Researcher: The target is a septum formation initiator subfamily protein from Actinomycetes.

Target sequence: MVDRADLEAVARQLGREPRGVLEISYRCADGQPGVVKTAPKLPDGTPFPTLYYLTHPVLTAAASRLETTGVMREMTERLRQDPDLAAKYRRAHESYLAERDAIESLGTTYSAGGMPDRVKCLHVLIAHSLAKGPGMNPLGDEALALLSGEPGIAEVLRWP

Starting minibinder: MKKKIYDLVSDYMQSQGDKKLLKRIFELFYKLTKKNKNKGVPKKKIYKKVYKEAKKEFGDELYDHEIKLIFLLIYNAL

Here is the predicted structure of the unmutated complex.
């Protein structure tokens, strides 16, 4: 069960009540939640396929800035041209989907963030890497390495 | 109400860096879905209308499964 203080912290981070939080999957160096694991369905049964959600404002802002640089397009192109990277990214996709299905299957083969074929959301990939550790999501790992130079990152992020 | 639904779609999309795109997506889906649901149009027909317009406007940004999910998030919350 997630601690009430952590749920309140997540609510402050998001500016609204969080939905379907199952656990804190990564805690930032400042002691605040960084990633939450979320239920595959809303209470009314509507699918919500995001499994790992990035909550820390410093990290979400940095991810958003990185998304404006064209890096996602470049990463997607690299997937088409580098079979080893594509295979690792597909394994990340399969792991993400398997974890979500273990909680409750949505009856679908898609995961999140554009996996396995594209990079559509660095927030999803970063959250996945932070939750599972280095070596699981190669492009989440790469995005985290790119964040190292961002303002405020050293105070919240311990990566790797 | 509308803000709560926007927050739900935003959580799914996590497009914090491109808030203009997210807002455009949300506004199209929300307006079409609400208008047709208020008229009593069957859900399946509303989805067909939403899908057609979303594909035309955002086909390069959204997969078909994302279009379906955004529709469901809004439709079920209205």
């Amino acid at each position: 069960m997630v601690d009430r203080a952590d749920l309140e912290a997540v609510a402050r981070q998001l500016g609204r009540e969080p939905r379907g939080v199952l656990e804190i999957s990564y805690r930032c160096a400042d002691g605040q939640p960084g990633v939450v694991k979320t239920a595959p369905k809303l209470p009314d049964g509507t699918p919500f396929p995001t499994l790992y959600y990035l909550t820390h404002p410093v990290l979400t802002a940095a991810a958003s800035r990185l998304e404006t640089t064209g890096v996602m397009r470049e990463m997607t192109e690299r997937l088409r041209q580098d079979p080893d990277l594509a295979a690792k990214y597909r394994r990340a996709h399969e792991s993400y989907l398997a974890e979500r299905d273990a909680i409750e299957s949505l009856g679908t083969t898609y995961s999140a963030g554009g996996m396995p074929d594209r990079v559509k959301c660095l927030h999803v990939l970063i959250a996945h890497s932070l939750a599972k550790g280095p070596g699981m999501n190669p492009l989440g790992d790469e995005a985290l390495a790119l964040l190292s130079g961002e303002p405020g990152i050293a105070e919240v992020l311990r990566w790797p | 109400m509308k803000k709560k639904i926007y927050d739900l779609v935003s959580d799914y999309m996590q497009s914090q860096g491109d808030k203009k795109l997210l807002k455009r997506i949300f506004e199209l889906f929300y307006k079409l879905t609400k208008k047709n649901k208020n008229k009593g149009v069957p859900k399946k027909k509303i989805y067909k209308k939403v899908y057609k317009e979303a594909k035309k406007e955002f086909g390069d940004e959204l997969y078909d499964h994302e279009i379906k999910l955004i529709f469901l998030l809004i439709y079920n919350a209205l």

Modeller: All structures and outcomes here are computed predictions, not measurements.

Researcher: The first round is D11->L + Y12->I, in the binder's first helix. D11 forms salt bridges with target R16 and R19 and hydrogen-bonds to Y53, while Y12 rests on target F48 and P49. What happens?

Modeller: Computed binding goes down sharply, and the binder cannot be placed reliably. Losing both a charge partner for the arginines and an aromatic ring probably undermines this helix's hold.

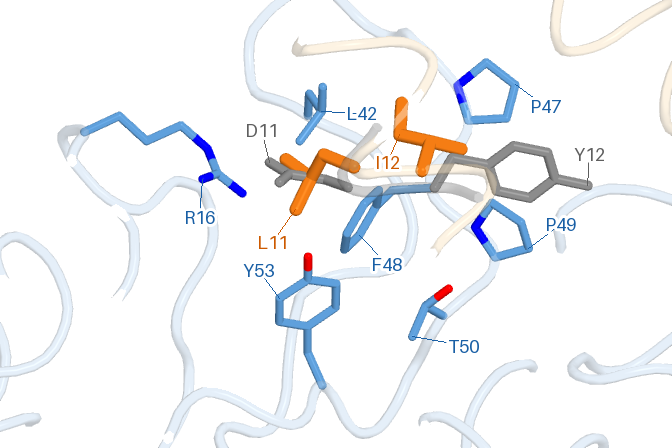
D11->L + Y12->I near target R16, F48, P49 and Y53, with old side chains gray, new ones orange and target residues blue. These views use one predicted model apiece and draw its polar contacts as dashes; the discussion ignores those that don't recur across predictions.

Researcher: What about E61->Y + H65->L? E61, in helix 3, makes a backbone hydrogen bond with target K120, and H65, in helix 4, touches target Y110.

Modeller: That ranks far worse. Y61 has backbone hydrogen bonds with target R118 and K120, and L65 touches T108 and Y110, so the contacts don't explain it. Removing an acid near a basic patch may contribute.

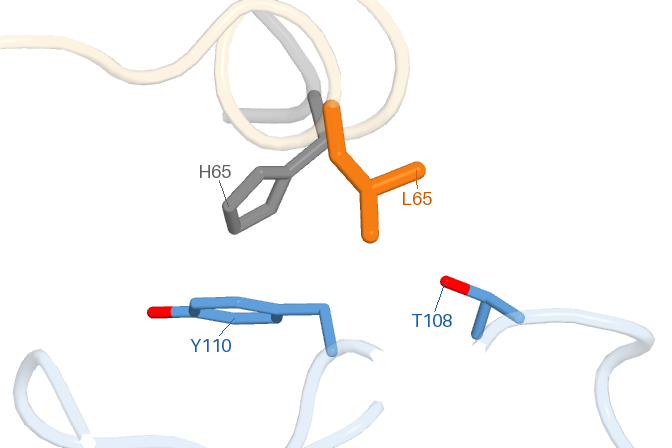
H65->L beside target T108 and Y110.

Researcher: And D7->Y + N76->I? D7 only grazes target R19, while N76, in helix 4, hydrogen-bonds to target T46.

Modeller: The modelled interaction gets much weaker. Y7 finds no lasting partner, and isoleucine cannot replace the hydrogen bond. Binder L8 and Y12 also leave target F48, suggesting a looser first helix.

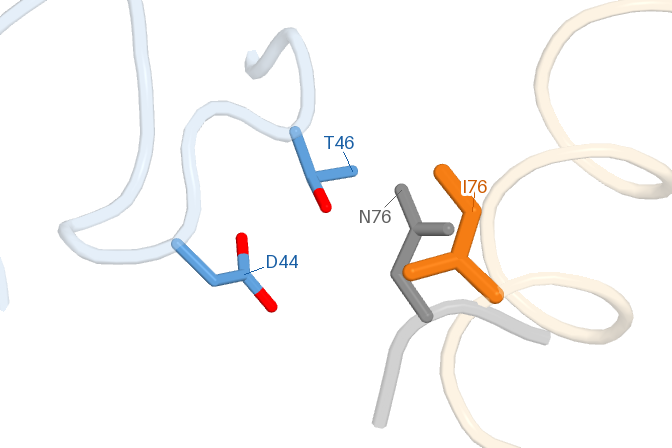
N76->I near target D44 and T46.

Researcher: Take D7->E + L8->T + Y63->E + H65->W. D7 is peripheral, L8 lies against target R19, L42 and F48, the loop residue Y63 against target R118 and K120, and H65 against target Y110.

Modeller: The set is computed to be strongly unfavorable. W65 reaches target P49 as well as Y110, but E7 and T8 hold nothing steadily, and E63 only brushes K120. Lost hydrophobic packing is a plausible cause.

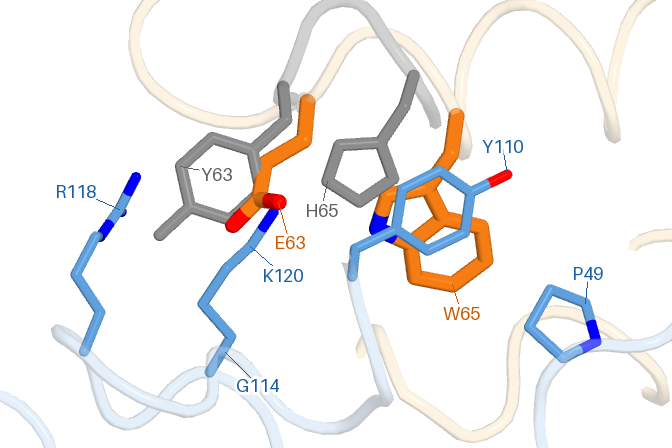
Y63->E + H65->W among target P49, Y110, R118 and K120.

Researcher: How does Q14->R + L73->F fare? Q14, in the loop after helix 1, contacts target Y53 and H123, with a backbone hydrogen bond to the latter. L73, in helix 4, touches target T46.

Modeller: Computed binding goes up, and this becomes the parent sequence. R14 keeps both packing partners, adds target C121 and hydrogen-bonds to the L54 backbone. F73 spreads across target L42, T46 and F48. Arginine's reach and the ring's broad nonpolar face could each help.

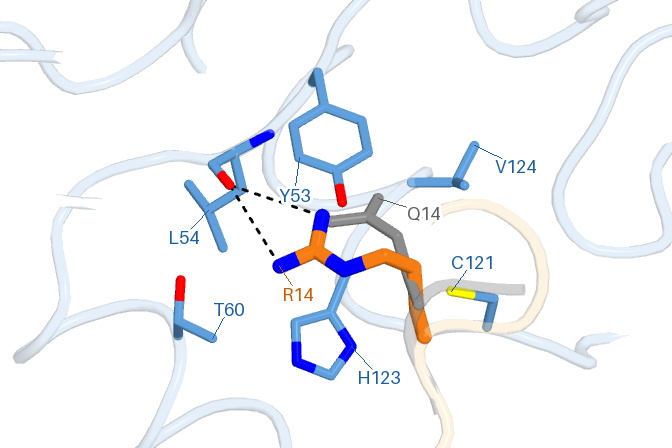
Q14->R among target Y53, L54, C121 and H123.

Researcher: From that parent, what does G17->H + H65->E do? The loop residue G17 skims target S64 and T68, and H65 sits on target Y110.

Modeller: It ranks much worse. E65 keeps Y110 and adds a hydrogen bond to target T108, while H17 hardly reaches target K120. These contacts offer no clear explanation.

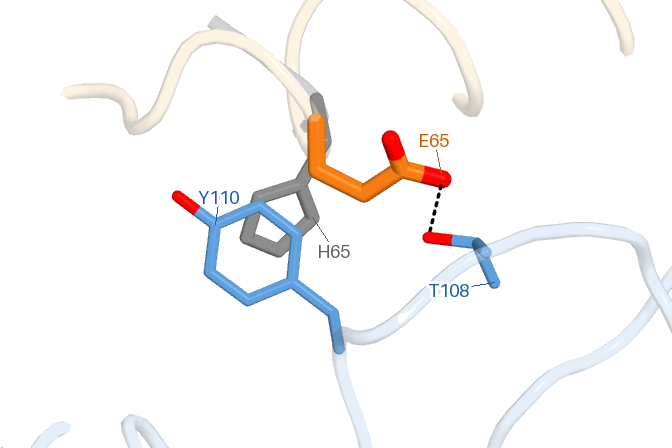
H65->E next to target T108 and Y110.

Researcher: Consider R14->L + E61->W. R14 engages target Y53, L54, C121 and H123, and E61 has its backbone bond with target K120.

Modeller: Computed binding drops a long way. W61 retains that bond and leans on K120, but L14 holds only Y53 and H123. Leucine is shorter than arginine and has no hydrogen-bonding tip, which may matter here.

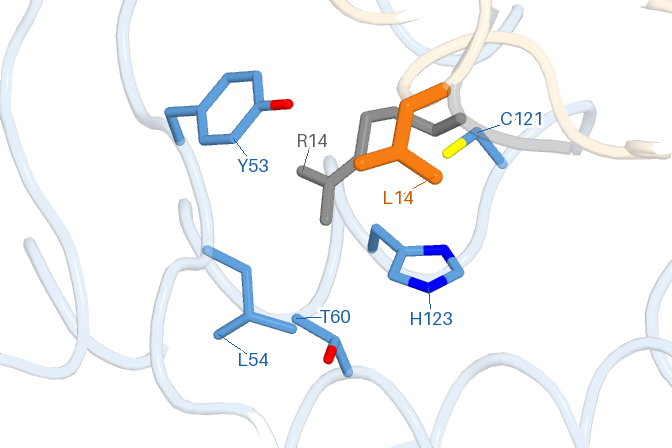
R14->L with target Y53, L54, C121 and H123.

Researcher: What of D11->W + E61->D + Y63->H? D11 pairs with target R16 and R19, E61 bonds with target K120, and Y63 lies along target R118 and K120.

Modeller: The modelled interaction becomes far weaker. W11 touches target R16, P18, R19, F48 and Y53, and D61 keeps its bond, but H63 makes only glancing contact. The extra surface may not compensate for the lost salt bridges.

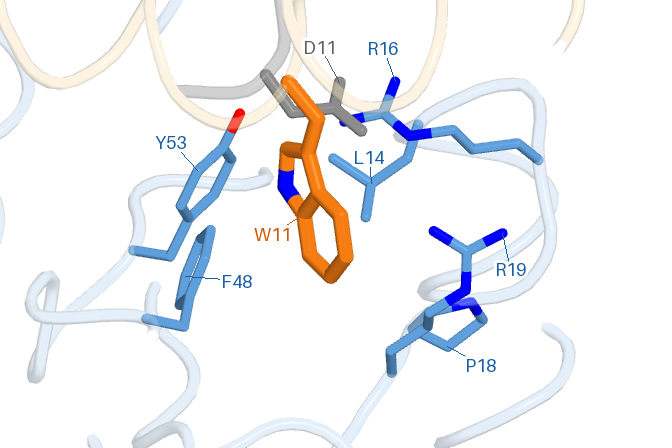
D11->W among target R16, P18, R19, F48 and Y53.

Researcher: In helix 4, take L69->Y + L72->M + N76->Y. L69 contacts target P47, P49 and Y110, L72 grazes target T46, and N76 hydrogen-bonds to that threonine.

Modeller: This is computed to be highly unfavorable, and the binder shifts. Y69 keeps the prolines but loses Y110, M72 just brushes P47, and Y76 has no steady partner. The two tyrosines may be hard to accommodate.

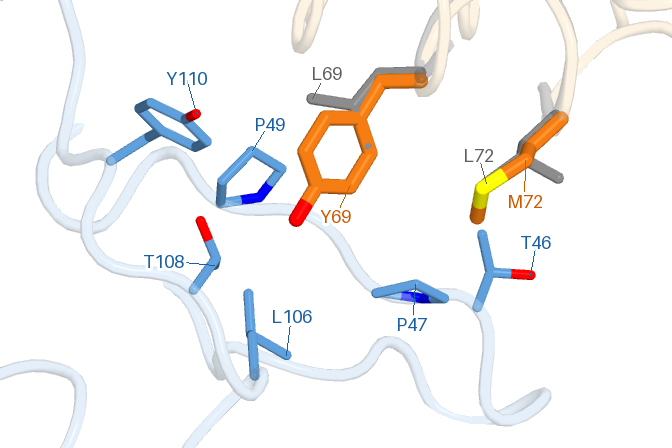
L69->Y + L72->M near target T46, P47, P49 and Y110.

Researcher: And E61->K + N76->D, where the old residues hydrogen-bond with target K120 and T46, respectively?

Modeller: The design ranks far worse, again with a shifted binder. K61 keeps the backbone bond, but D76 loses T46, and packing on target L42, F48 and Y110 thins. A lysine near K120 might also bring repulsion.

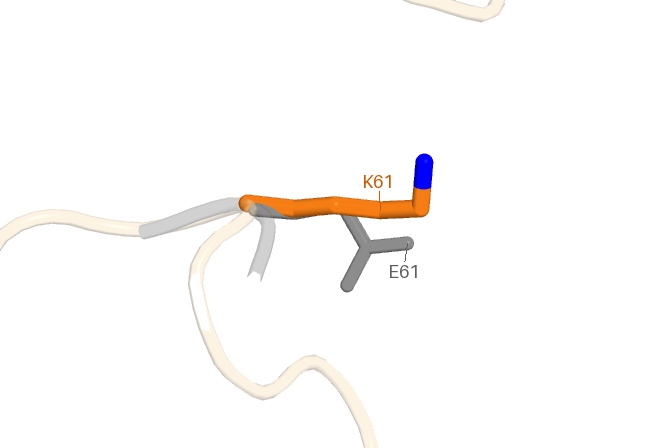
E61->K, with no target residue close enough to be drawn.

Researcher: What follows from L8->F + E66->Q? L8 nestles against target R19, L42 and F48, and E66, in helix 4, forms a salt bridge with target K120.

Modeller: Computed binding falls steeply, with no dependable placement of the binder. Phenylalanine may crowd the leucine's site, and neutral glutamine cannot form the salt bridge. Either could be responsible.

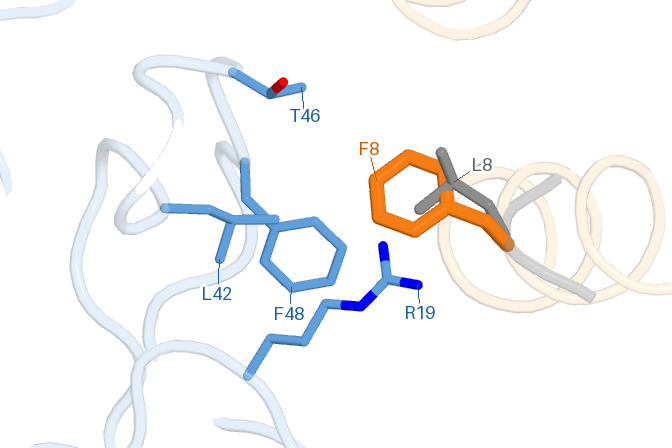
L8->F near target R19, L42 and F48.

Researcher: How about Y12->V + L69->Y? Y12 covers target F48 and P49, and L69 meets target P47, P49 and Y110.

Modeller: The modelled interaction is much weaker, and the binding geometry is uncertain. As with isoleucine earlier, a small branched side chain at 12 probably covers too little, though neither was tested alone.

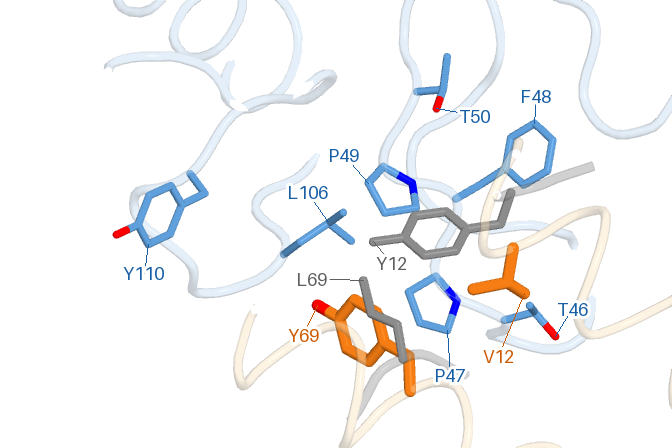
L69->Y + Y12->V around target P47, F48, P49 and Y110.

Researcher: Take L8->T + R14->Q + F73->I. L8 and F73 share target L42 and F48, while R14 spans target Y53, L54, C121 and H123.

Modeller: That is computed to be very unfavorable. T8 hydrogen-bonds to target R19 but loses F48, I73 makes only faint contact, and Q14 gives up L54 and C121. Smaller side chains seem to leave both patches underfilled.

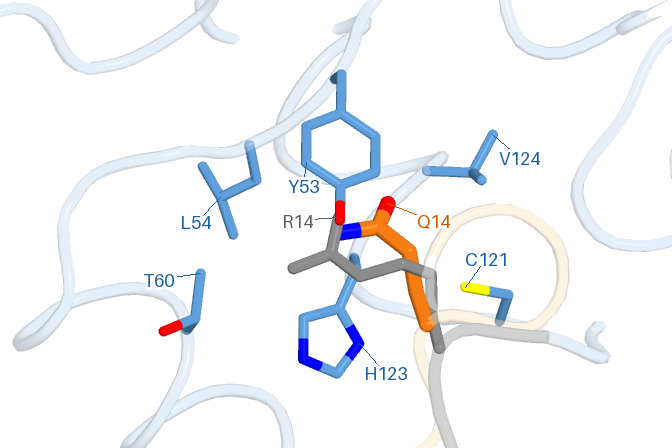
R14->Q beside target Y53, L54, C121 and H123.

Researcher: What about L8->A + E61->K? L8 touches target R19, L42 and F48, and E61 bonds through the backbone with target K120.

Modeller: Computed binding goes down heavily. A8 scarcely reaches R19, K61 has no lasting contact, and binder Y12 slips off F48. Alanine is probably too short, and the charge reversal may add to the cost.

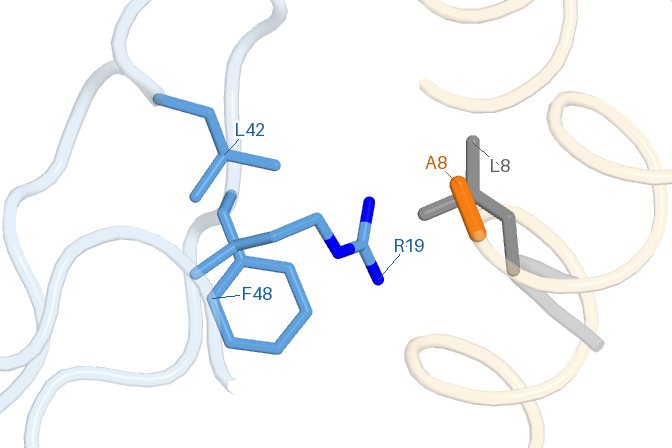
L8->A facing target R19, L42 and F48.

Researcher: Consider D11->N + L62->N + Y63->P + F73->M. D11 pairs with target R16 and R19, L62 skims target K120, Y63 contacts target R118 and K120, and F73 covers target L42, T46 and F48.

Modeller: It ranks far worse, with no trustworthy binding arrangement. Asparagine keeps aspartate's shape without its charge, so the salt bridges are a suspect. Proline could also distort the loop, and methionine lacks the ring's flat face.

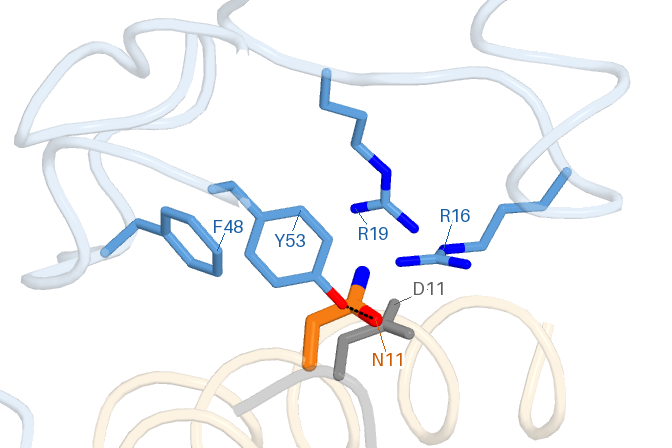
D11->N near target R16, R19 and Y53.

Researcher: In helix 4, what does H65->E + K68->M + L69->F + A77->G do? H65 touches target Y110, L69 touches target P47, P49 and Y110, and K68 and A77 have no steady partners.

Modeller: The modelled interaction gets stronger, making this the parent sequence. E65 stays on Y110 and F69 on the prolines, while M68 and G77 make no stable contact. Binder Y63 and E66 now engage Y110, and L72 meets P47. The helix may sit better overall, but no single substitution can be credited, and H65->E also appeared in an unfavorable pair.

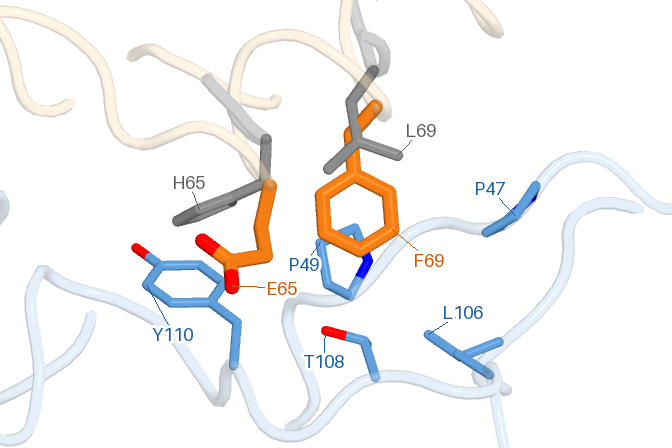
L69->F + H65->E with target P47, P49 and Y110.

Researcher: From there, take R14->Q + Y63->E + E65->H. R14 hydrogen-bonds to target Y53 and L54 and touches C121 and H123. Y63 contacts target Y110, G114, R118 and K120, and E65 rests on target Y110.

Modeller: Computed binding goes down. E63 gains a salt bridge with R118 but sheds the tyrosine's packing, and H65 keeps Y110. Q14 loses the arginine's hydrogen bonds and C121, consistent with the earlier replacements at 14.

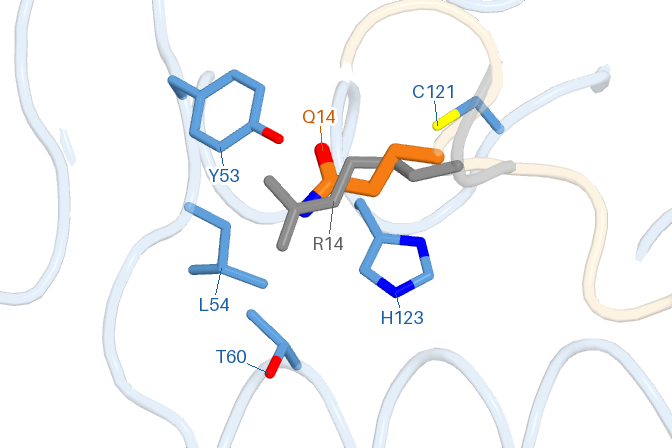
R14->Q among target Y53, L54, C121 and H123.

Researcher: And G17->H + K49->I + Y63->D? G17 grazes target E67, and K49, in helix 3, has no steady contact. Y63 lies across target Y110, R118 and K120 and hydrogen-bonds to the G114 backbone.

Modeller: This is computed to be favorable and becomes the parent sequence. H17 meets target S64 and T68 and hydrogen-bonds to E67, while I49 stays out of contact. D63 forms a salt bridge with R118 and, unlike glutamate, packs against both R118 and K120, so the shorter acid may fit better. Binder M68 and F69 also reach Y110. G17->H was in an unfavorable pair earlier, so any benefit may depend on context.

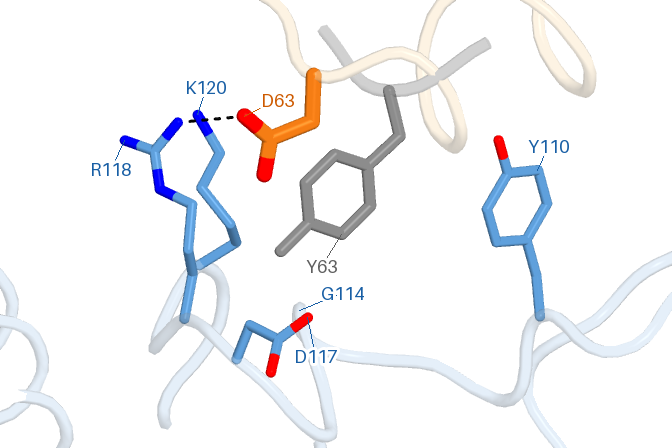
Y63->D near target Y110, G114, R118 and K120.

Researcher: Which design is best overall?

Modeller: That one, which ranks far better than the start and has a confidently predicted interface. It carries Q14->R + G17->H + K49->I + Y63->D + H65->E + K68->M + L69->F + L73->F + A77->G.

Final sequence: MKKKIYDLVSDYMRSQHDKKLLKRIFELFYKLTKKNKNKGVPKKKIYKIVYKEAKKEFGDELDDEEIMFIFLFIYNGL

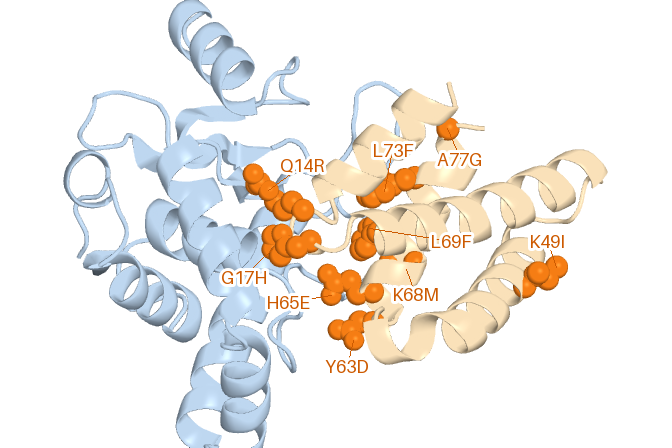
The final complex, with the target pale blue, the binder pale orange and side chains that differ from the start as orange spheres.

Researcher: What does this target want from a binder?

Modeller: The predictions favor nonpolar coverage of the target loop from L42 to P49, supplied by binder L8, Y12, F69, L72 and F73, with a small polar N76 beside target T46. They favor acids facing the basic patches: binder D11 for target R16 and R19, and binder D63 and E66 for target R118 and K120. A long hydrogen-bond donor, R14, suits target Y53, L54 and H123. Binder H17 adds a polar contact with target E67, while E65, M68 and F69 gather around target Y110.

The predictions disfavor removing the charge at binder 11 or 66, resizing L8, shrinking 12, 14 or 73, replacing E61 or N76, and putting tyrosine at 69. Every substitution came in a group, so these preferences are inferences, and extra contacts alone do not guarantee better predicted binding.